# Designing a minibinder for a bacterial ABM domain

The target is an ABM domain-containing protein from bacteria.

Target sequence: MAIVVKYDVQGMDASRYDEIIRQLAAIGQGEPDGRMYHICYGDSERLQVIDVFEDYDRLNAFGQQLLPILQRLGIEVQPEAIEVYNIIEGRAD

Starting minibinder: MTRLEKLRESLRKLREAVQAFVDADDDGDDDDSRERSRQFFPLMVKLKNARIAVQRLEEEEGEDADAELAEIDRLEAALVAKYERQ

Predicted complex (target, then binder):
Amino acid sequence: MAIVVKYDVQGMDASRYDEIIRQLAAIGQGEPDGRMYHICYGDSERLQVIDVFEDYDRLNAFGQQLLPILQRLGIEVQPEAIEVYNIIEGRAD
Amino acid sequence: MTRLEKLRESLRKLREAVQAFVDADDDGDDDDSRERSRQFFPLMVKLKNARIAVQRLEEEEGEDADAELAEIDRLEAALVAKYERQ
């Protein structure tokens, strides 16, 4: 069962977001196993993130890699994990 | 209540939640296993946020919170060890 994770992060600007992405890539977690989608959206001074994982175990494995990075950067996060009912893929064009 | 005392109270509640996860019966059905998998990430996040709060307290107020950091480390290790055995 797929899981949507909504991250509630205060003051996530593009600089902080890009650093998180850079550090994830540096440890081989730029395209983590079982994360189906990563969506970063919003104003460049107030970015928001939604991830979709294949299941809780994939979320938890990624979380163990992500959380030390957030801790070192001093970024507090309040995630909400919501079970997916359905995903319908769109078509380009 | 001081900032340190508030932090210790929050940590006490987190300790109780982590202990409940660690003490859960591992031979339950699939629904119990799924519930434990659901609980893992939120607990890890709370431990990480607590560590940030302790470190900020040390930096901003000069408090010695080595005992609190050590407890957070121990709780995190216990949580991970339990989750990985399942």

All structures and binding effects described here are predicted by computation, and none has been measured.

## Along the binder's second helix

What does R34S/N49G/R51I do to the starting design? It is predicted to be harmless, scoring about the same, so the start remains the current lead. Binder position 34 stops packing on target Y56, and position 49 gives up target E76 and a hydrogen bond to the V77 backbone. I51 rests on target Q71, as the arginine did. The lost contacts may be dispensable, or the mutations may offset one another.

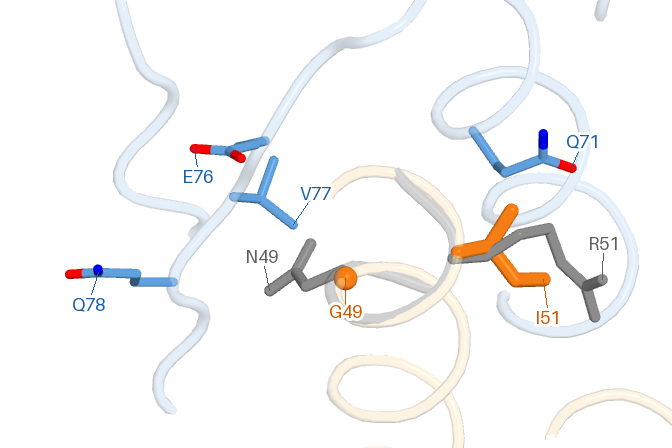
N49G and R51I near target Q71, E76 and V77, with old side chains gray, new ones orange and target residues blue. Throughout, dashed lines are the polar contacts of just the one model drawn; only those that persist from model to model count as bonds in the text.

How does R34E/I52V/E84K fare? It scores far below the current lead. Binder E34 sits near the like-charged target E83 instead of packing on Y56, while V52 keeps target Q71 but loses G74 and E76. Position 84 only grazes target Q64 either way. Charge repulsion is a plausible cause, though no mutation is isolated.

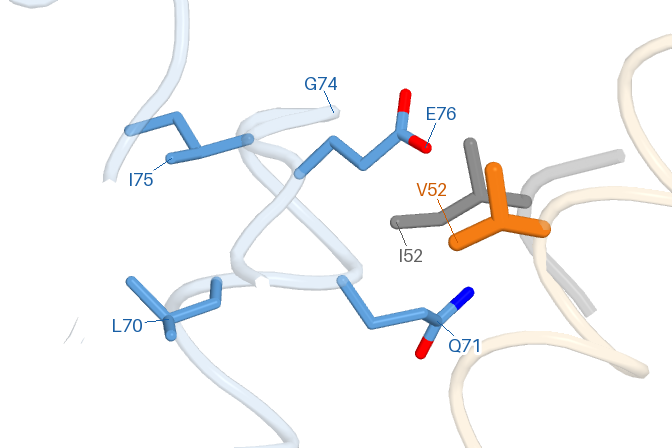
I52V beside target Q71, G74 and E76.

And R34D/M44Q/V45K? The set is predicted to be very harmful. No reliable binding arrangement emerges, so there are no new contacts to read. Binder V45 packs on target L67 and P79 in the current lead, and burying a charged lysine there could be costly, although the other mutations may contribute.

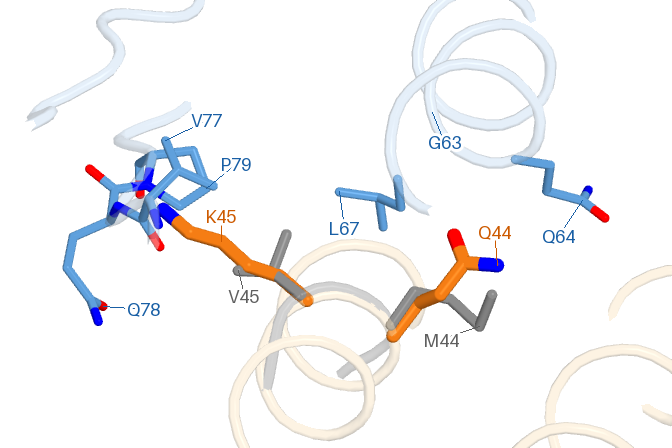
V45K and M44Q, laid onto the earlier design's pose, near target L67 and P79.

## Facing the target from N60 to E76

What happens with K48F alone? It is predicted to be helpful and becomes the current lead. The binder's lysine packed on target L67, L70 and Q71 and hydrogen-bonded to the I75 backbone. Phenylalanine keeps the packing without the bond, and binder N49 also loses its hold on target E76 and V77. This leucine-lined patch seems to value a nonpolar partner more than those interactions.

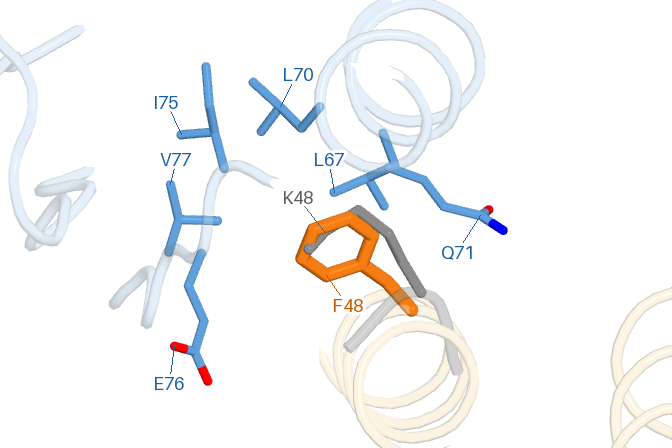
K48F among target L67, L70, Q71 and I75.

Where does F40M/F41L/I52V land? It scores far below the current lead. Binder M40 keeps target N60 but loses Q64, L41 still meets target L59 and P79, and V52 adds target G74 and E76. With so much contact preserved, the cause is unclear, but flat aromatic rings at 40 and 41 may fill the surface better than their replacements.

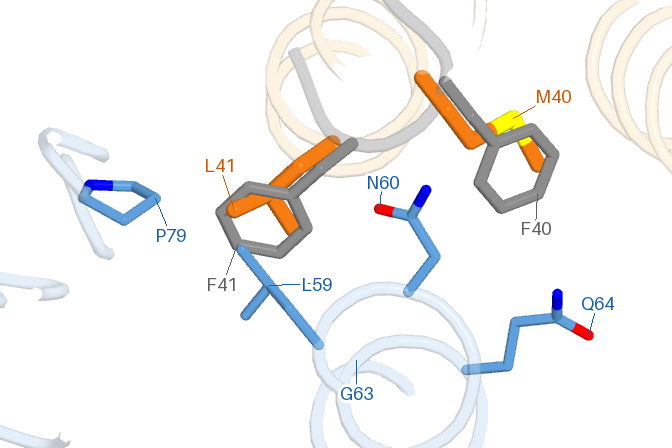
F41L and F40M near target L59, N60, Q64 and P79.

How does F40W compare? It is predicted to be damaging. Tryptophan covers target N60 and Q64 just as phenylalanine does. Elsewhere some packing is gained, but binder Y83 loses its hydrogen bond to target N60 and binder F48 slips off target L70. The larger ring may disturb the fit of its neighbours.

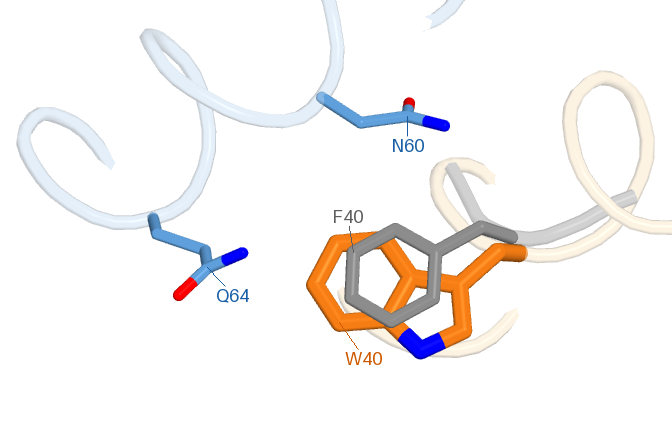
F40W against target N60 and Q64.

What about F40N/F48L/R51L? This trial scores far below the current lead and yields no dependable model of the complex. It replaces the binder ring lying on target N60 and Q64 with a small polar group, and changes the side chains meeting target L67 and Q71. Lost packing is a reasonable guess, but the blame cannot be divided.

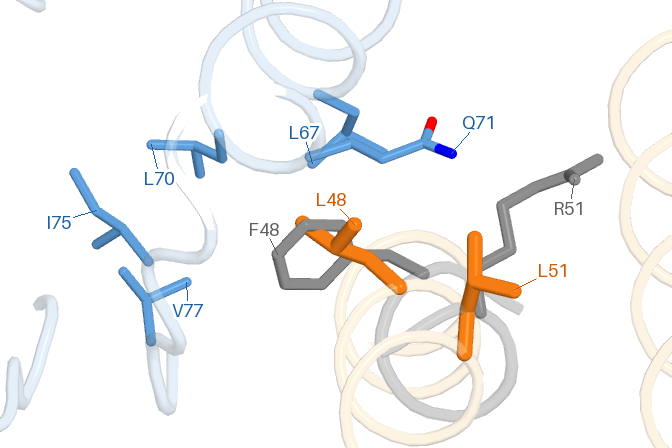
F48L and R51L near target L67, L70 and Q71.

What does I52V do by itself? It is predicted to be advantageous and joins K48F in the current lead. Isoleucine here reached only target Q71, whereas valine also packs on G74 and E76. Binder N49 regains target E76 and its bond to the V77 backbone. The shorter side chain may let the helix settle against this loop, and the earlier losses involving I52V probably owe more to its companion mutations.

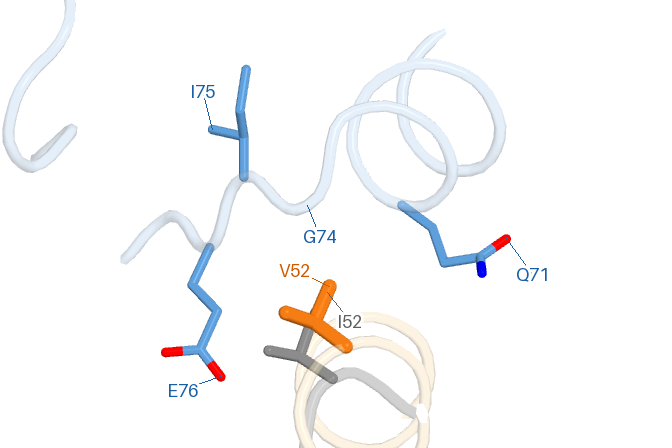
I52V next to target Q71, G74 and E76.

How does M44A turn out? It is predicted to be very harmful. Binder M44 only brushes target L67, and alanine stays similarly peripheral. Its neighbours shift, however: binder V45 loses target L67, while binder F41 trades target G63 for A81. Methionine may support the surrounding packing in this design despite its slight direct contact.

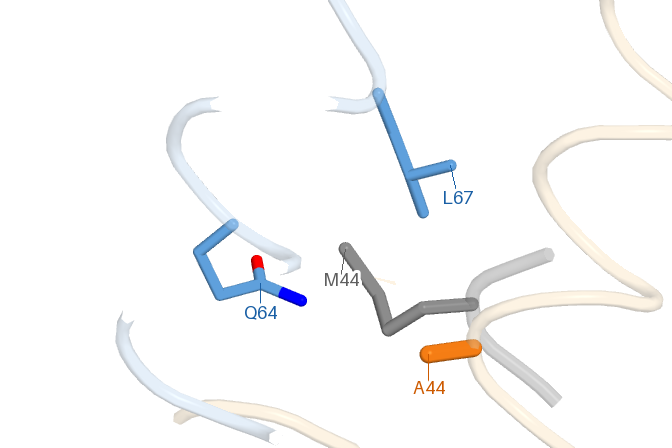
M44A near target Q64 and L67.

## The third helix and its neighbours

What is the effect of Y83L? It scores below the current lead. The tyrosine, on the binder's third helix, packs on target N60 and hydrogen-bonds to D57 and N60. Leucine lacks both the hydroxyl and the reach, and merely skims N60 and Q64. Binder S37 also loses its bond to target D57, suggesting that these polar interactions work together.

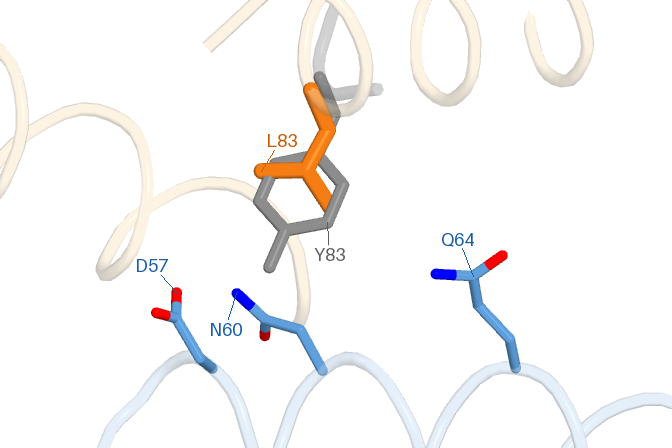
Y83L near target D57, N60 and Q64.

And S37A/N49H/Y83N? The combination is predicted to be harmful. Binder A37 keeps a backbone hydrogen bond to target N60 but cannot bond to D57, and N83 makes no lasting contact. Binder H49 keeps the bond to the target V77 backbone and adds one to Q78. That gain apparently fails to cover the losses around D57, though the effects are not separated.

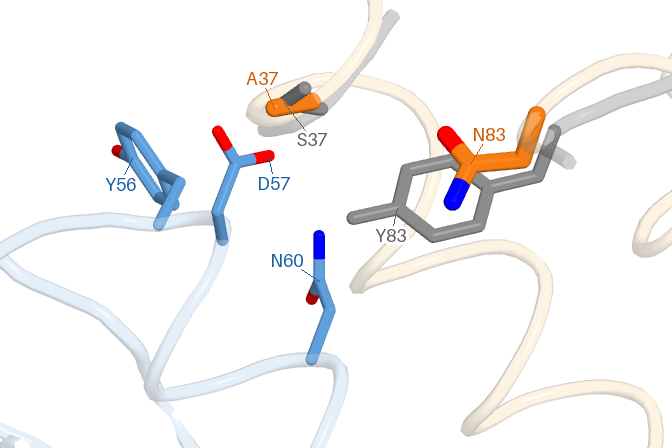
S37A and Y83N near target D57 and N60.

How does F40W behave now that the current lead carries V52? Again it scores below the current lead. The ring still lies on target N60 and Q64, and binder V45 gains target V77. The contacts do not explain the drop, and since Y83 keeps its bond this time, losing that bond cannot be the whole explanation for tryptophan's poorer showing.

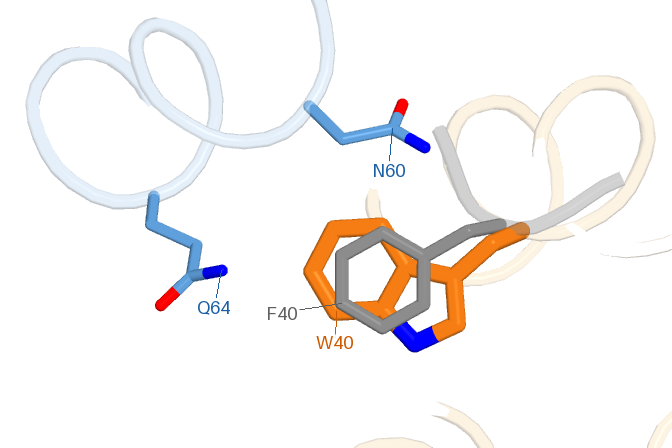
F40W beside target N60 and Q64.

Does V80I make a difference? It is predicted to be tolerated, with no real gain, and is not carried forward. Both binder side chains sit at the fringe of target Q64, so the extra carbon probably finds little to pack against.

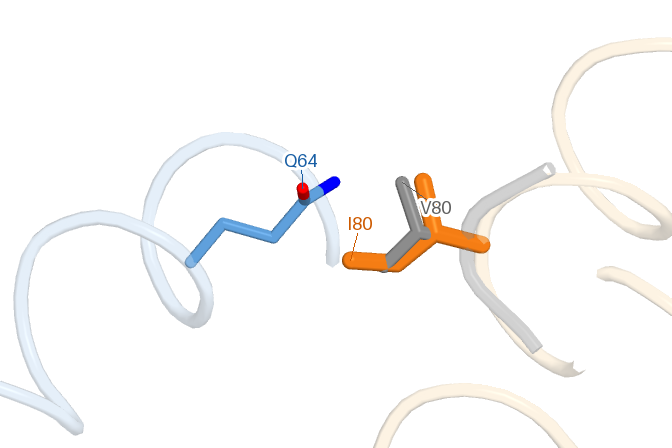
V80I near target Q64.

## Across the length of the second helix

What comes of R34E/R36N/Q55P? It is predicted to be severely damaging. Binder position 34 loses its packing on target Y56 and the salt bridge it makes with E83 in the current lead. Position 36 stays clear of the target, and P55 abandons the glutamine's packing and hydrogen bonds with target Q71. Proline may also distort the helix, so several causes are possible.

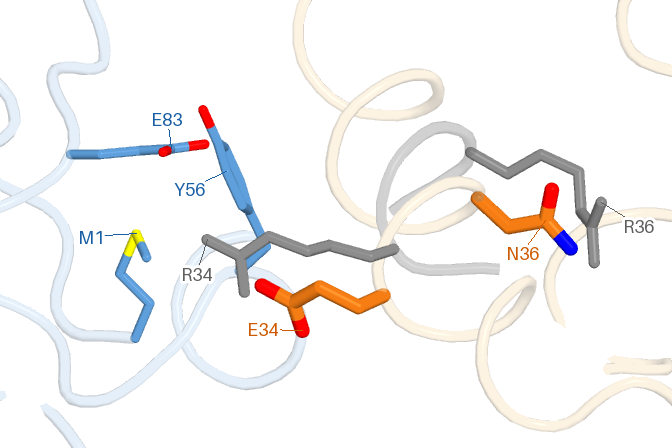
R34E and R36N, with target M1, Y56 and E83.

Where does M44A/F48M/A53V leave the design? It scores above the current lead and takes its place. Binder M48 packs on target L67, L70 and Q71, exchanging P68 for L70, while A44 and V53 remain marginal. Binder F41 gains target Y7 and L67, and V45 gains target V77. Flexible methionine may let the helix seat more closely, but no mutation can claim the credit. Since M44A alone scored far lower, its effect appears to depend on the accompanying changes.

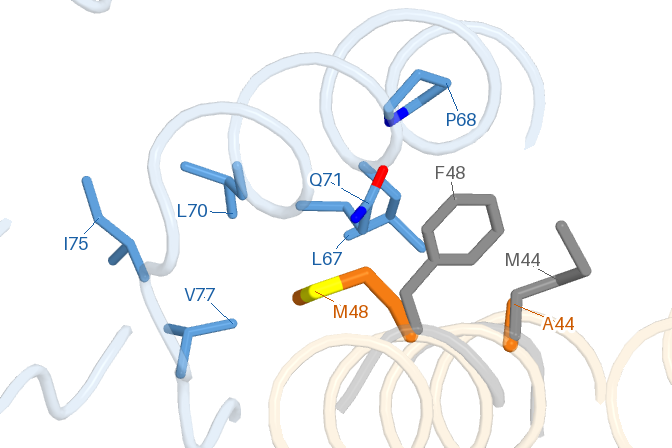
F48M and M44A near target L67, P68, L70 and Q71.

What does R38F/A44L/V45I do? It scores far below the current lead. Binder F38 extends from target Y56 to A81 and I82, L44 packs on target L67, and I45 keeps valine's partners. Yet binder F41 loses target P79, and hydrogen bonds vanish between binder S37 and target D57 and between binder Q55 and target Q71. The added bulk may push the helix out of position.

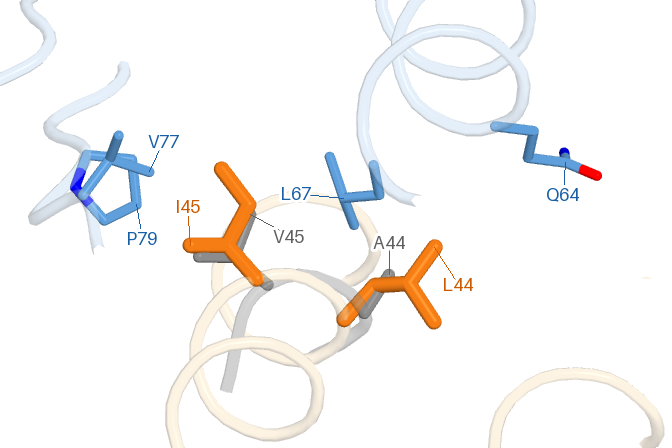
V45I and A44L near target L67, V77 and P79.

## The whole interface

The best design carries M44A/K48M/I52V/A53V relative to the start. It scores far above the starting design, and its interface is predicted with confidence.

Final minibinder: MTRLEKLRESLRKLREAVQAFVDADDDGDDDDSRERSRQFFPLAVKLMNARVVVQRLEEEEGEDADAELAEIDRLEAALVAKYERQ

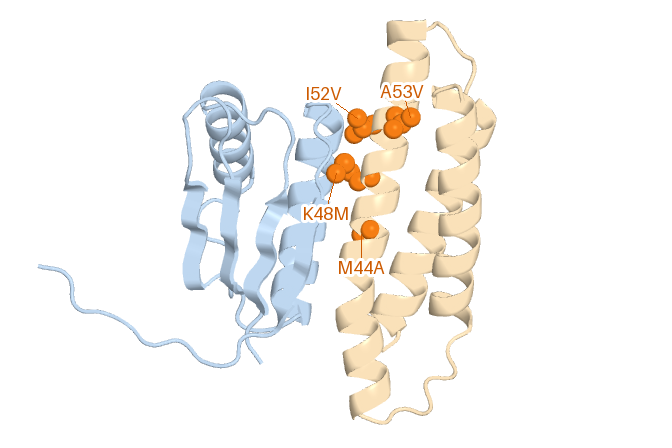
The final complex, with the target pale blue, the binder pale orange and side chains that differ from the start as orange spheres.

The predictions favor a nonpolar stripe along the binder's second helix. Binder F41 lies among target Y7, L59, G63, L67 and P79, with compact V45 alongside, although neither is tested alone. Position 48 suits a hydrophobic side chain against target L67 and L70, with methionine in the best design. Phenylalanine is preferred at 40, over target N60 and Q64, and valine at 52, against the target loop at G74 and E76.

Polar contacts frame this stripe. At one end, the predictions favor binder Y83 and S37 bonding to target D57 and N60. At the other, the best design keeps binder Q55 bonded to target Q71 and binder R56 paired with target E76, while binder positions 49, 51 and 80 look more forgiving.

The predictions argue against tryptophan at 40, leucine at 83 and M44A unaccompanied. On weaker evidence from combined mutations, they also discourage an acid at 34, a charge at 45, proline at 55 and simultaneous bulky hydrophobic replacements at 38, 44 and 45.